Scientist: How does a nanobody grip a largely helical surface where charged and amide side chains, which need polar partners, lie among a few hydrophobic ones? That is the problem at this site on small ribosomal subunit protein uS11c from Chlorella vulgaris.

The target is: MAKKIEKSAKKKFREKVLLGVAHIQSTFNNTIVTITTNKGNVLAWSSAGACGFKGARKKTPLAAKQAAENAAQTCVSQGMREIRVNVKGAGAGREAALRGLRDAGLNITIIRDITPIPHNGCRPPKKRRI

The starting nanobody is: AVQLQASGGGFVQPGGSLRLSCAASGFTDPIFRTGWFRQAPGKEREFVSYILTITGSTYYEDSVKGRFTISRDNSKNTVYLQMNSLRAEDTATYYCAALTYSSAAGGNYDYWGQGTQVTVSS

The predicted pose of the binder on its target:
Amino acid sequence: MAKKIEKSAKKKFREKVLLGVAHIQSTFNNTIVTITTNKGNVLAWSSAGACGFKGARKKTPLAAKQAAENAAQTCVSQGMREIRVNVKGAGAGREAALRGLRDAGLNITIIRDITPIPHNGCRPPKKRRI
Amino acid sequence: AVQLQASGGGFVQPGGSLRLSCAASGFTDPIFRTGWFRQAPGKEREFVSYILTITGSTYYEDSVKGRFTISRDNSKNTVYLQMNSLRAEDTATYYCAALTYSSAAGGNYDYWGQGTQVTVSS
Repeated sequence: MAKKIEKSAKKKFREKVLLGVAHIQSTFNNTIVTITTNKGNVLAWSSAGACGFKGARKKTPLAAKQAAENAAQTCVSQGMREIRVNVKGAGAGREAALRGLRDAGLNITIIRDITPIPHNGCRPPKKRRI
Repeated sequence: AVQLQASGGGFVQPGGSLRLSCAASGFTDPIFRTGWFRQAPGKEREFVSYILTITGSTYYEDSVKGRFTISRDNSKNTVYLQMNSLRAEDTATYYCAALTYSSAAGGNYDYWGQGTQVTVSS
């Protein structure tokens, strides 16, 4: 059983924000959901670990869904209605996190996969096999 | 003082039904998620089901899906767990728990009710 988290005081003082951006980072071991303003200021976040899931349970769809729900709920209570979503990573939790945002009451308008794609010259070429 | 009051447990034969209730009182910070958990003697507490207050969205542990239905009566601030097709392995103390809007991003359920016993035996 988790105790009340003291960070809730910071959430009580945020201004009303009707539109936000969710950033879902799905790794092999964890799903992290962060909700920001359009300018990038963080409004709320959670993760499978922050929800109290441990070890292999952090990789489950349940953990990802609850992380997204937990991050979203503070924003929804402050009046957020619509959200654009940037998704990074191929972990199994990305679909569950998207559902969690929706089930918490956010209308998802755009979903964008932002997995980094090397631009020509941004990363050294791999050495040639010769 | 915030309270979660779990009730409705009892003794039932396999295949039978029970409806558990979780009545919330004293909450000034609205509940975001209400969940049911269960614990059999000598075992770890396990997740059963939850419901989100605003949207009514539900989630079920695989072993109870199709047999249990979680629901909410908003007018009474009460969450129910309808348990059908009960099996011996459903025998446990059932606990309800709540996560409020002010605490949700920071972790797990913050408030726990006292358990109600469910015993499934012939």

Colleague: Every structure and every effect on binding here is computed by a prediction model, not measured. Numbering is sequential along each chain, with no antibody scheme. At the start, the binder's R33 forms a salt bridge with target E69, its F47, Y50 and Y59 lie against target L62, and its CDR2 covers target D103. Each mutant is compared with the best design so far, the parent sequence.

Scientist: What happens with I54R in CDR2, plus G106P and G107S in CDR3?

Colleague: This mutant comes out ahead in the prediction and becomes the parent sequence. I54 has no stable partner, whereas R54 rests on target V76, although near the like charge of target R81. P106 grazes target A50 and C51, and S107 gives up glycine's faint contacts. The pose shifts, and binder N108 gains a hydrogen bond to target Q66. Proline may stiffen the loop, but no single substitution can take the credit.

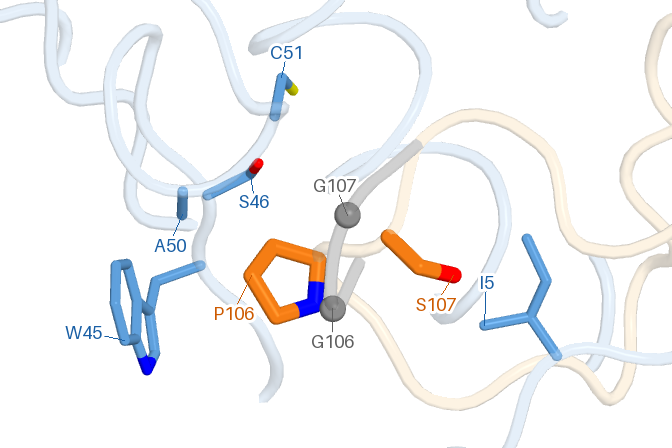
G106P and G107S near target W45, S46, A50 and C51, with old side chains gray, new ones orange and target residues blue. Each close-up shows one of several predicted models, with close polar atoms joined by dashes; the text follows the consensus of the predictions, so the two can differ.

Scientist: And R33T in CDR1, with Y101T and P106W in CDR3?

Colleague: The mutant is far less likely to bind, by the model, so the parent sequence stays. R33 pairs with target E69 and hydrogen-bonds to target N70, while Y101 lies against target Q73 and S77. Threonine is probably too short for either role, and tryptophan adds considerable bulk. The mutant cannot be placed reliably, however, so its contacts are unknown.

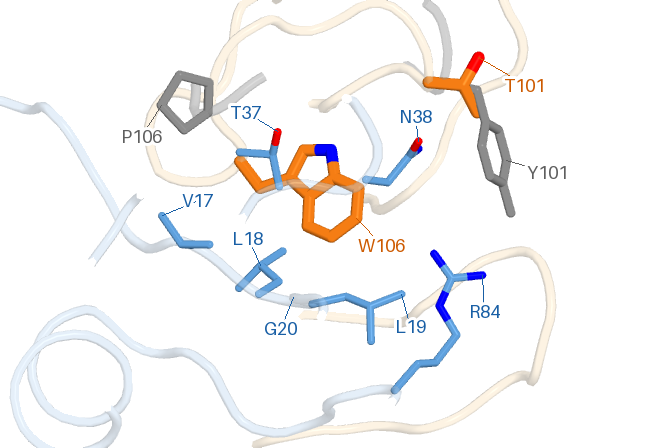
P106W and Y101T, with the old binder overlaid on the new pose, near target V17, L18, L19, T37 and R84.

Scientist: What does L99R do in CDR3?

Colleague: It outperforms the parent sequence in silico and is carried forward. Leucine only brushes target N70 and Q73, while arginine lies against Q73 and hydrogen-bonds to it. A long side chain tipped with hydrogen-bond donors plausibly suits that amide better than a hydrocarbon does.

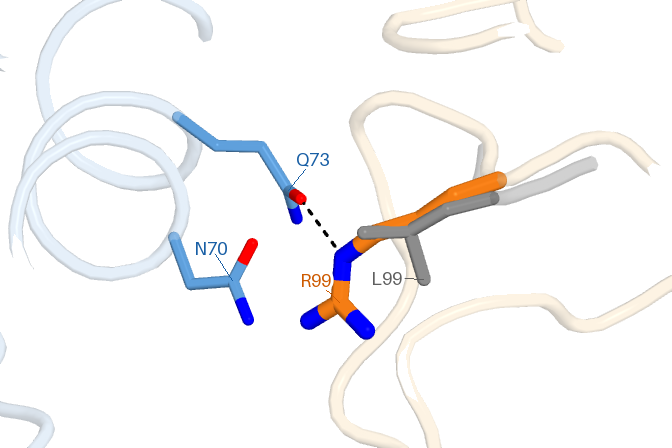
L99R beside target N70 and Q73.

Scientist: How about Y109H, further along CDR3?

Colleague: That comes out behind in the prediction and is dropped. Tyrosine makes glancing contact with target Q66, and histidine has no lasting contact. So small a loss does not clearly explain the result.

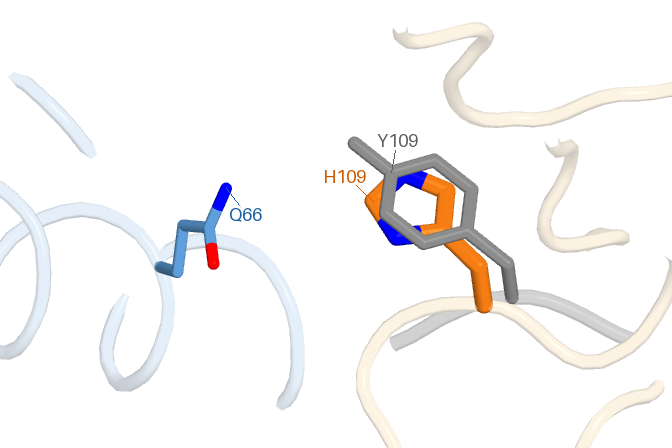
Y109H beside target Q66.

Scientist: Suppose T53S in CDR2 is combined with the reversions R54I and R99L?

Colleague: The combination underperforms in silico and is not kept. Neither residue at binder position 53 steadily touches the target. I54 only skims target V76, D103 and A104, and L99 loses the hydrogen bond to target Q73, though binder P106 gains a backbone bond with target C51. Given the L99R result, losing that arginine probably contributes.

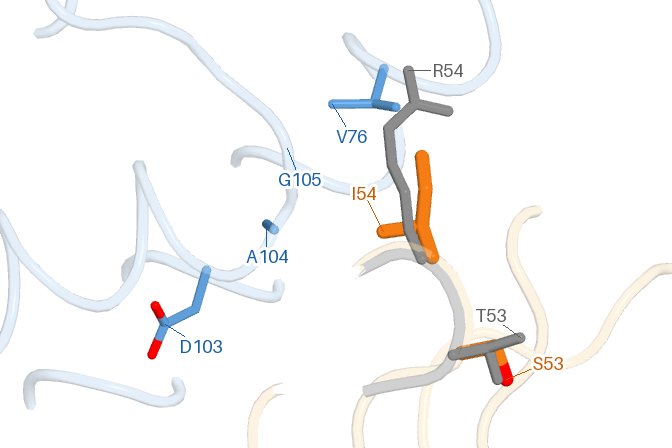
R54I and T53S near target V76, D103, A104 and G105.

Scientist: What about R33T, L52H and Y109L, one in each CDR?

Colleague: They come out far behind in the prediction and are discarded. In the parent sequence, R33 supplies the salt bridge, L52 sits against target E69 and D103, and Y109 grazes target Q66. Losing the charge pair is a plausible cause, but the mutant has no trustworthy pose, and the effects cannot be separated.

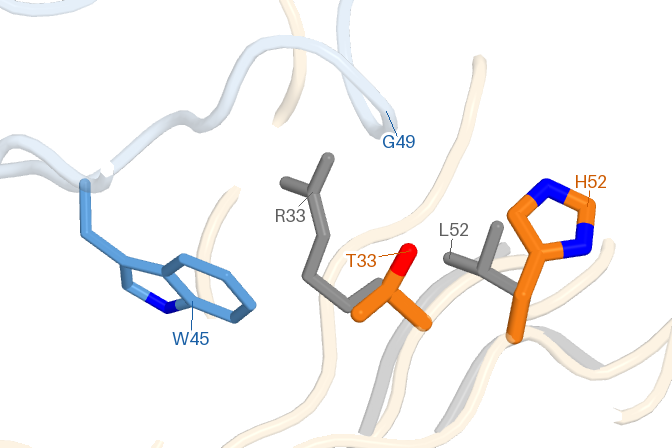
R33T and L52H, with the old binder overlaid on the new pose, near target W45 and G49.

Scientist: And Y109T alone?

Colleague: It is less likely to bind, by the model, so tyrosine stays. Threonine loses the light touch on target Q66, and binder R33 also stops resting on that residue. Together with the histidine result, this suggests that tyrosine's large ring supports neighboring binder residues.

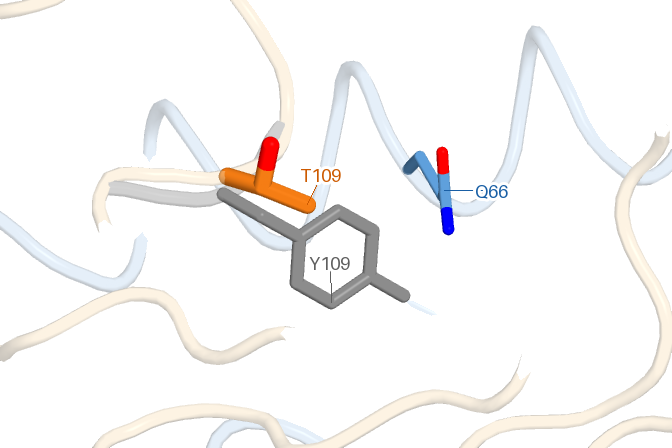
Y109T beside target Q66.

Scientist: How does R54M fare?

Colleague: It comes out slightly ahead in the prediction and joins the parent sequence. Both side chains lie against target V76, so the contacts do little to distinguish them. Uncharged methionine may better suit a valine with target R81 nearby.

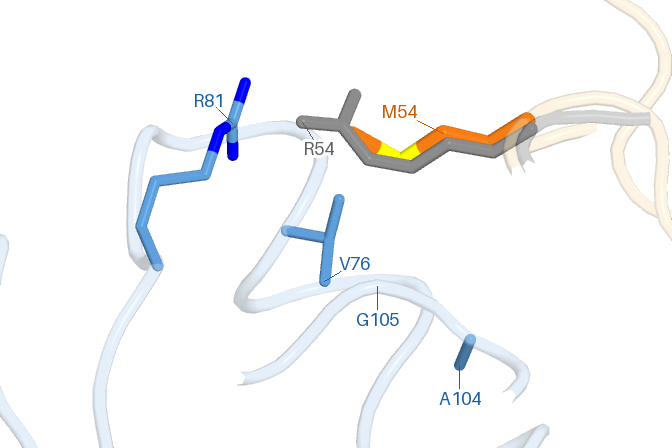
R54M among target V76, R81, A104 and G105.

Scientist: With M54 in place, what does R99L do?

Colleague: It underperforms by a wide margin in silico, and arginine is retained. Leucine still meets target Q73, but loses the hydrogen bond and the contact with target N70. Binder M54 also leaves target V76. New hydrogen bonds from binder D29 to the backbone of target K3 and K4 apparently do not compensate.

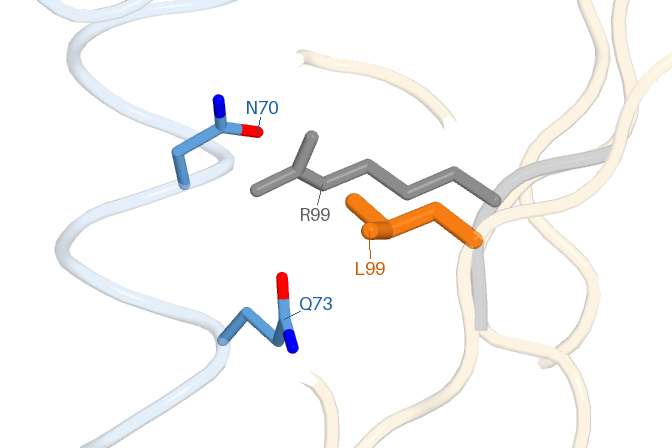
R99L beside target N70 and Q73.

Scientist: What about a polar residue there, R99T?

Colleague: By the model, this mutant is far less likely to bind, and it is set aside. Threonine hardly reaches target Q73, binder S103 loses its backbone bond to that residue, and binder R33 comes off target Q66. Contacts appear elsewhere, including binder M54 with target G105, but polarity without reach seems insufficient at position 99.

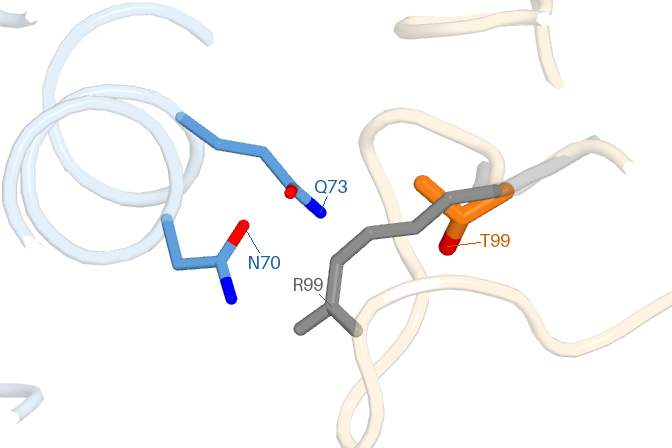
R99T beside target N70 and Q73.

Scientist: And F32Y in CDR1, S57K in CDR2 and N108H in CDR3?

Colleague: The prediction puts them far behind, leaving the parent sequence unchanged. F32 nestles against target E69, Q73 and A104, S57 hydrogen-bonds to target D103, and N108 to target Q66 and N70. Each replacement is larger and might crowd its site, but without a dependable pose that is conjecture.

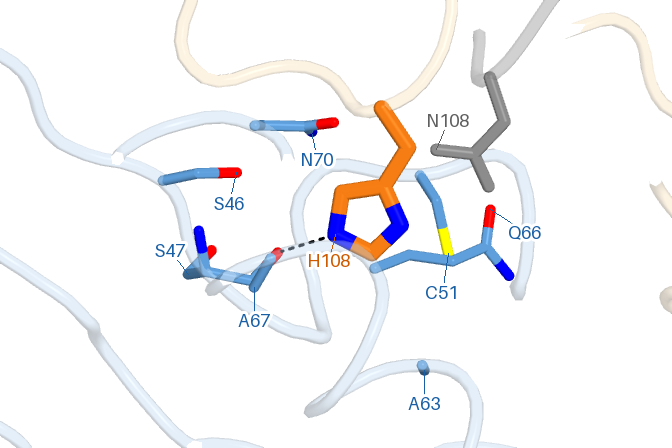
N108H near target C51, A63, Q66, A67 and N70.

Scientist: What comes of M54K, P106L and N108Q?

Colleague: The mutant is about level in silico, so the parent sequence stands. K54 keeps the contact with target V76 and adds G105, while L106 settles against target A50. Q108 trades asparagine's bonds to target Q66 and N70 for a backbone bond with target C51 and contact with target F53. Gains and losses may cancel.

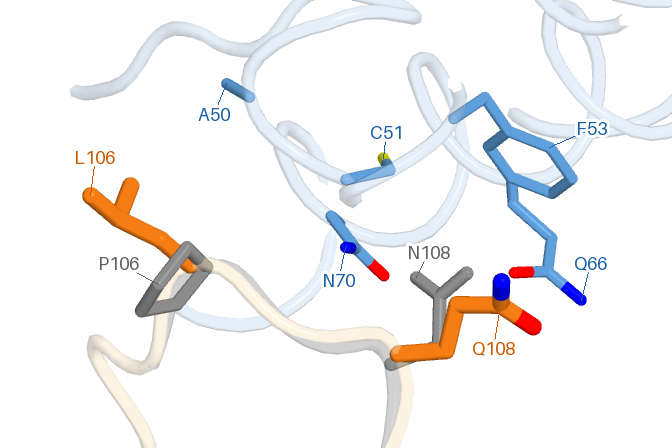
N108Q and P106L near target A50, C51, F53, Q66 and N70.

Scientist: How does R99S compare?

Colleague: It underperforms in silico and is not adopted. Serine scarcely meets target Q73, and binder Y101 and S103 lose their backbone bonds to it. Short reach again seems the likely problem, although the contacts do not explain why serine costs less than threonine or leucine in this background.

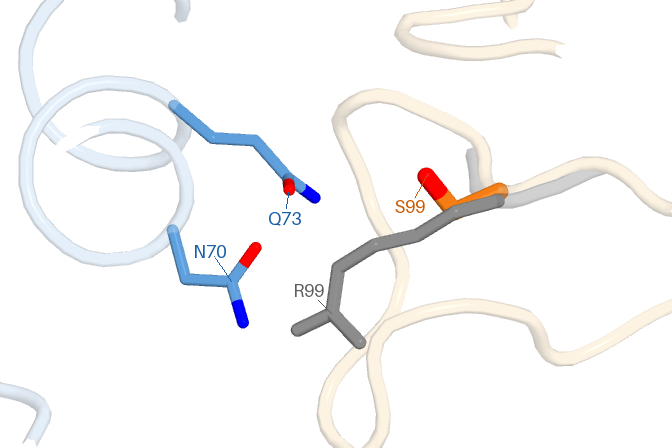
R99S beside target N70 and Q73.

Scientist: What about R33Q, with T100K and N108S in CDR3?

Colleague: That mutant is far less likely to bind, by the model, and is not kept. Glutamine lacks R33's charge for target E69, and serine may not span target Q66 and N70 as N108 does. T100 bonds to target Q73 through its backbone, which lysine could in principle preserve. No reliable pose emerges to test these ideas.

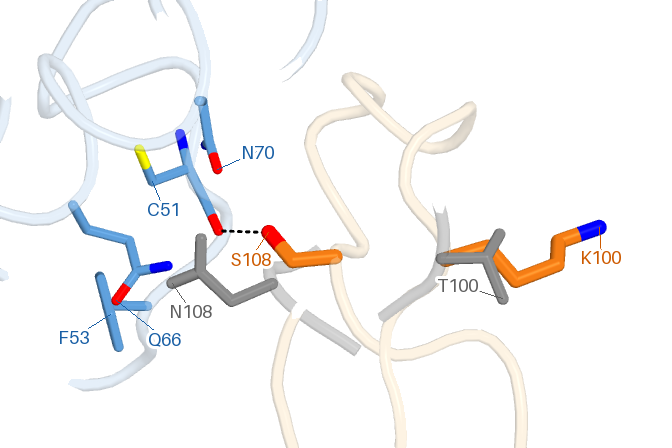
N108S and T100K near target C51, F53, Q66 and N70.

Scientist: Which design is best overall?

Colleague: The one carrying I54M, L99R, G106P and G107S. It comes out far ahead of the start in the prediction, with a confidently modelled interface.

Its sequence is: AVQLQASGGGFVQPGGSLRLSCAASGFTDPIFRTGWFRQAPGKEREFVSYILTMTGSTYYEDSVKGRFTISRDNSKNTVYLQMNSLRAEDTATYYCAARTYSSAAPSNYDYWGQGTQVTVSS

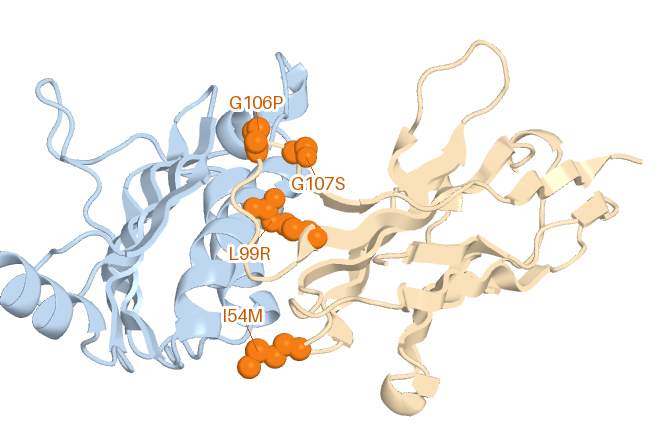
The final complex, with the target pale blue, the binder pale orange and side chains that differ from the start as orange spheres.

Scientist: So what does this target want from a binder?

Colleague: The predictions favor a polar network around target Q66, E69, N70 and Q73. The clearest preference is for arginine at binder position 99, reaching target Q73 alongside backbone bonds from binder T100, Y101 and S103. Binder R33 supplies a positive charge for target E69, and binder N108 an amide for target Q66 and N70, though both are changed only in combinations, and one containing Q108 is tolerated.

Around that network, the modelled interface uses binder aromatics at 32, 47, 50 and 59, with L52 and the small hydroxyl residues T55 and S57 at target D103; none of these is tested alone. Methionine is slightly favored over arginine at binder position 54, and P106 and S107 are supported only as part of a group. The predictions argue against shortening R99, against histidine or threonine in place of Y109, and, more tentatively, against removing R33, since every mutant lacking it falls far behind.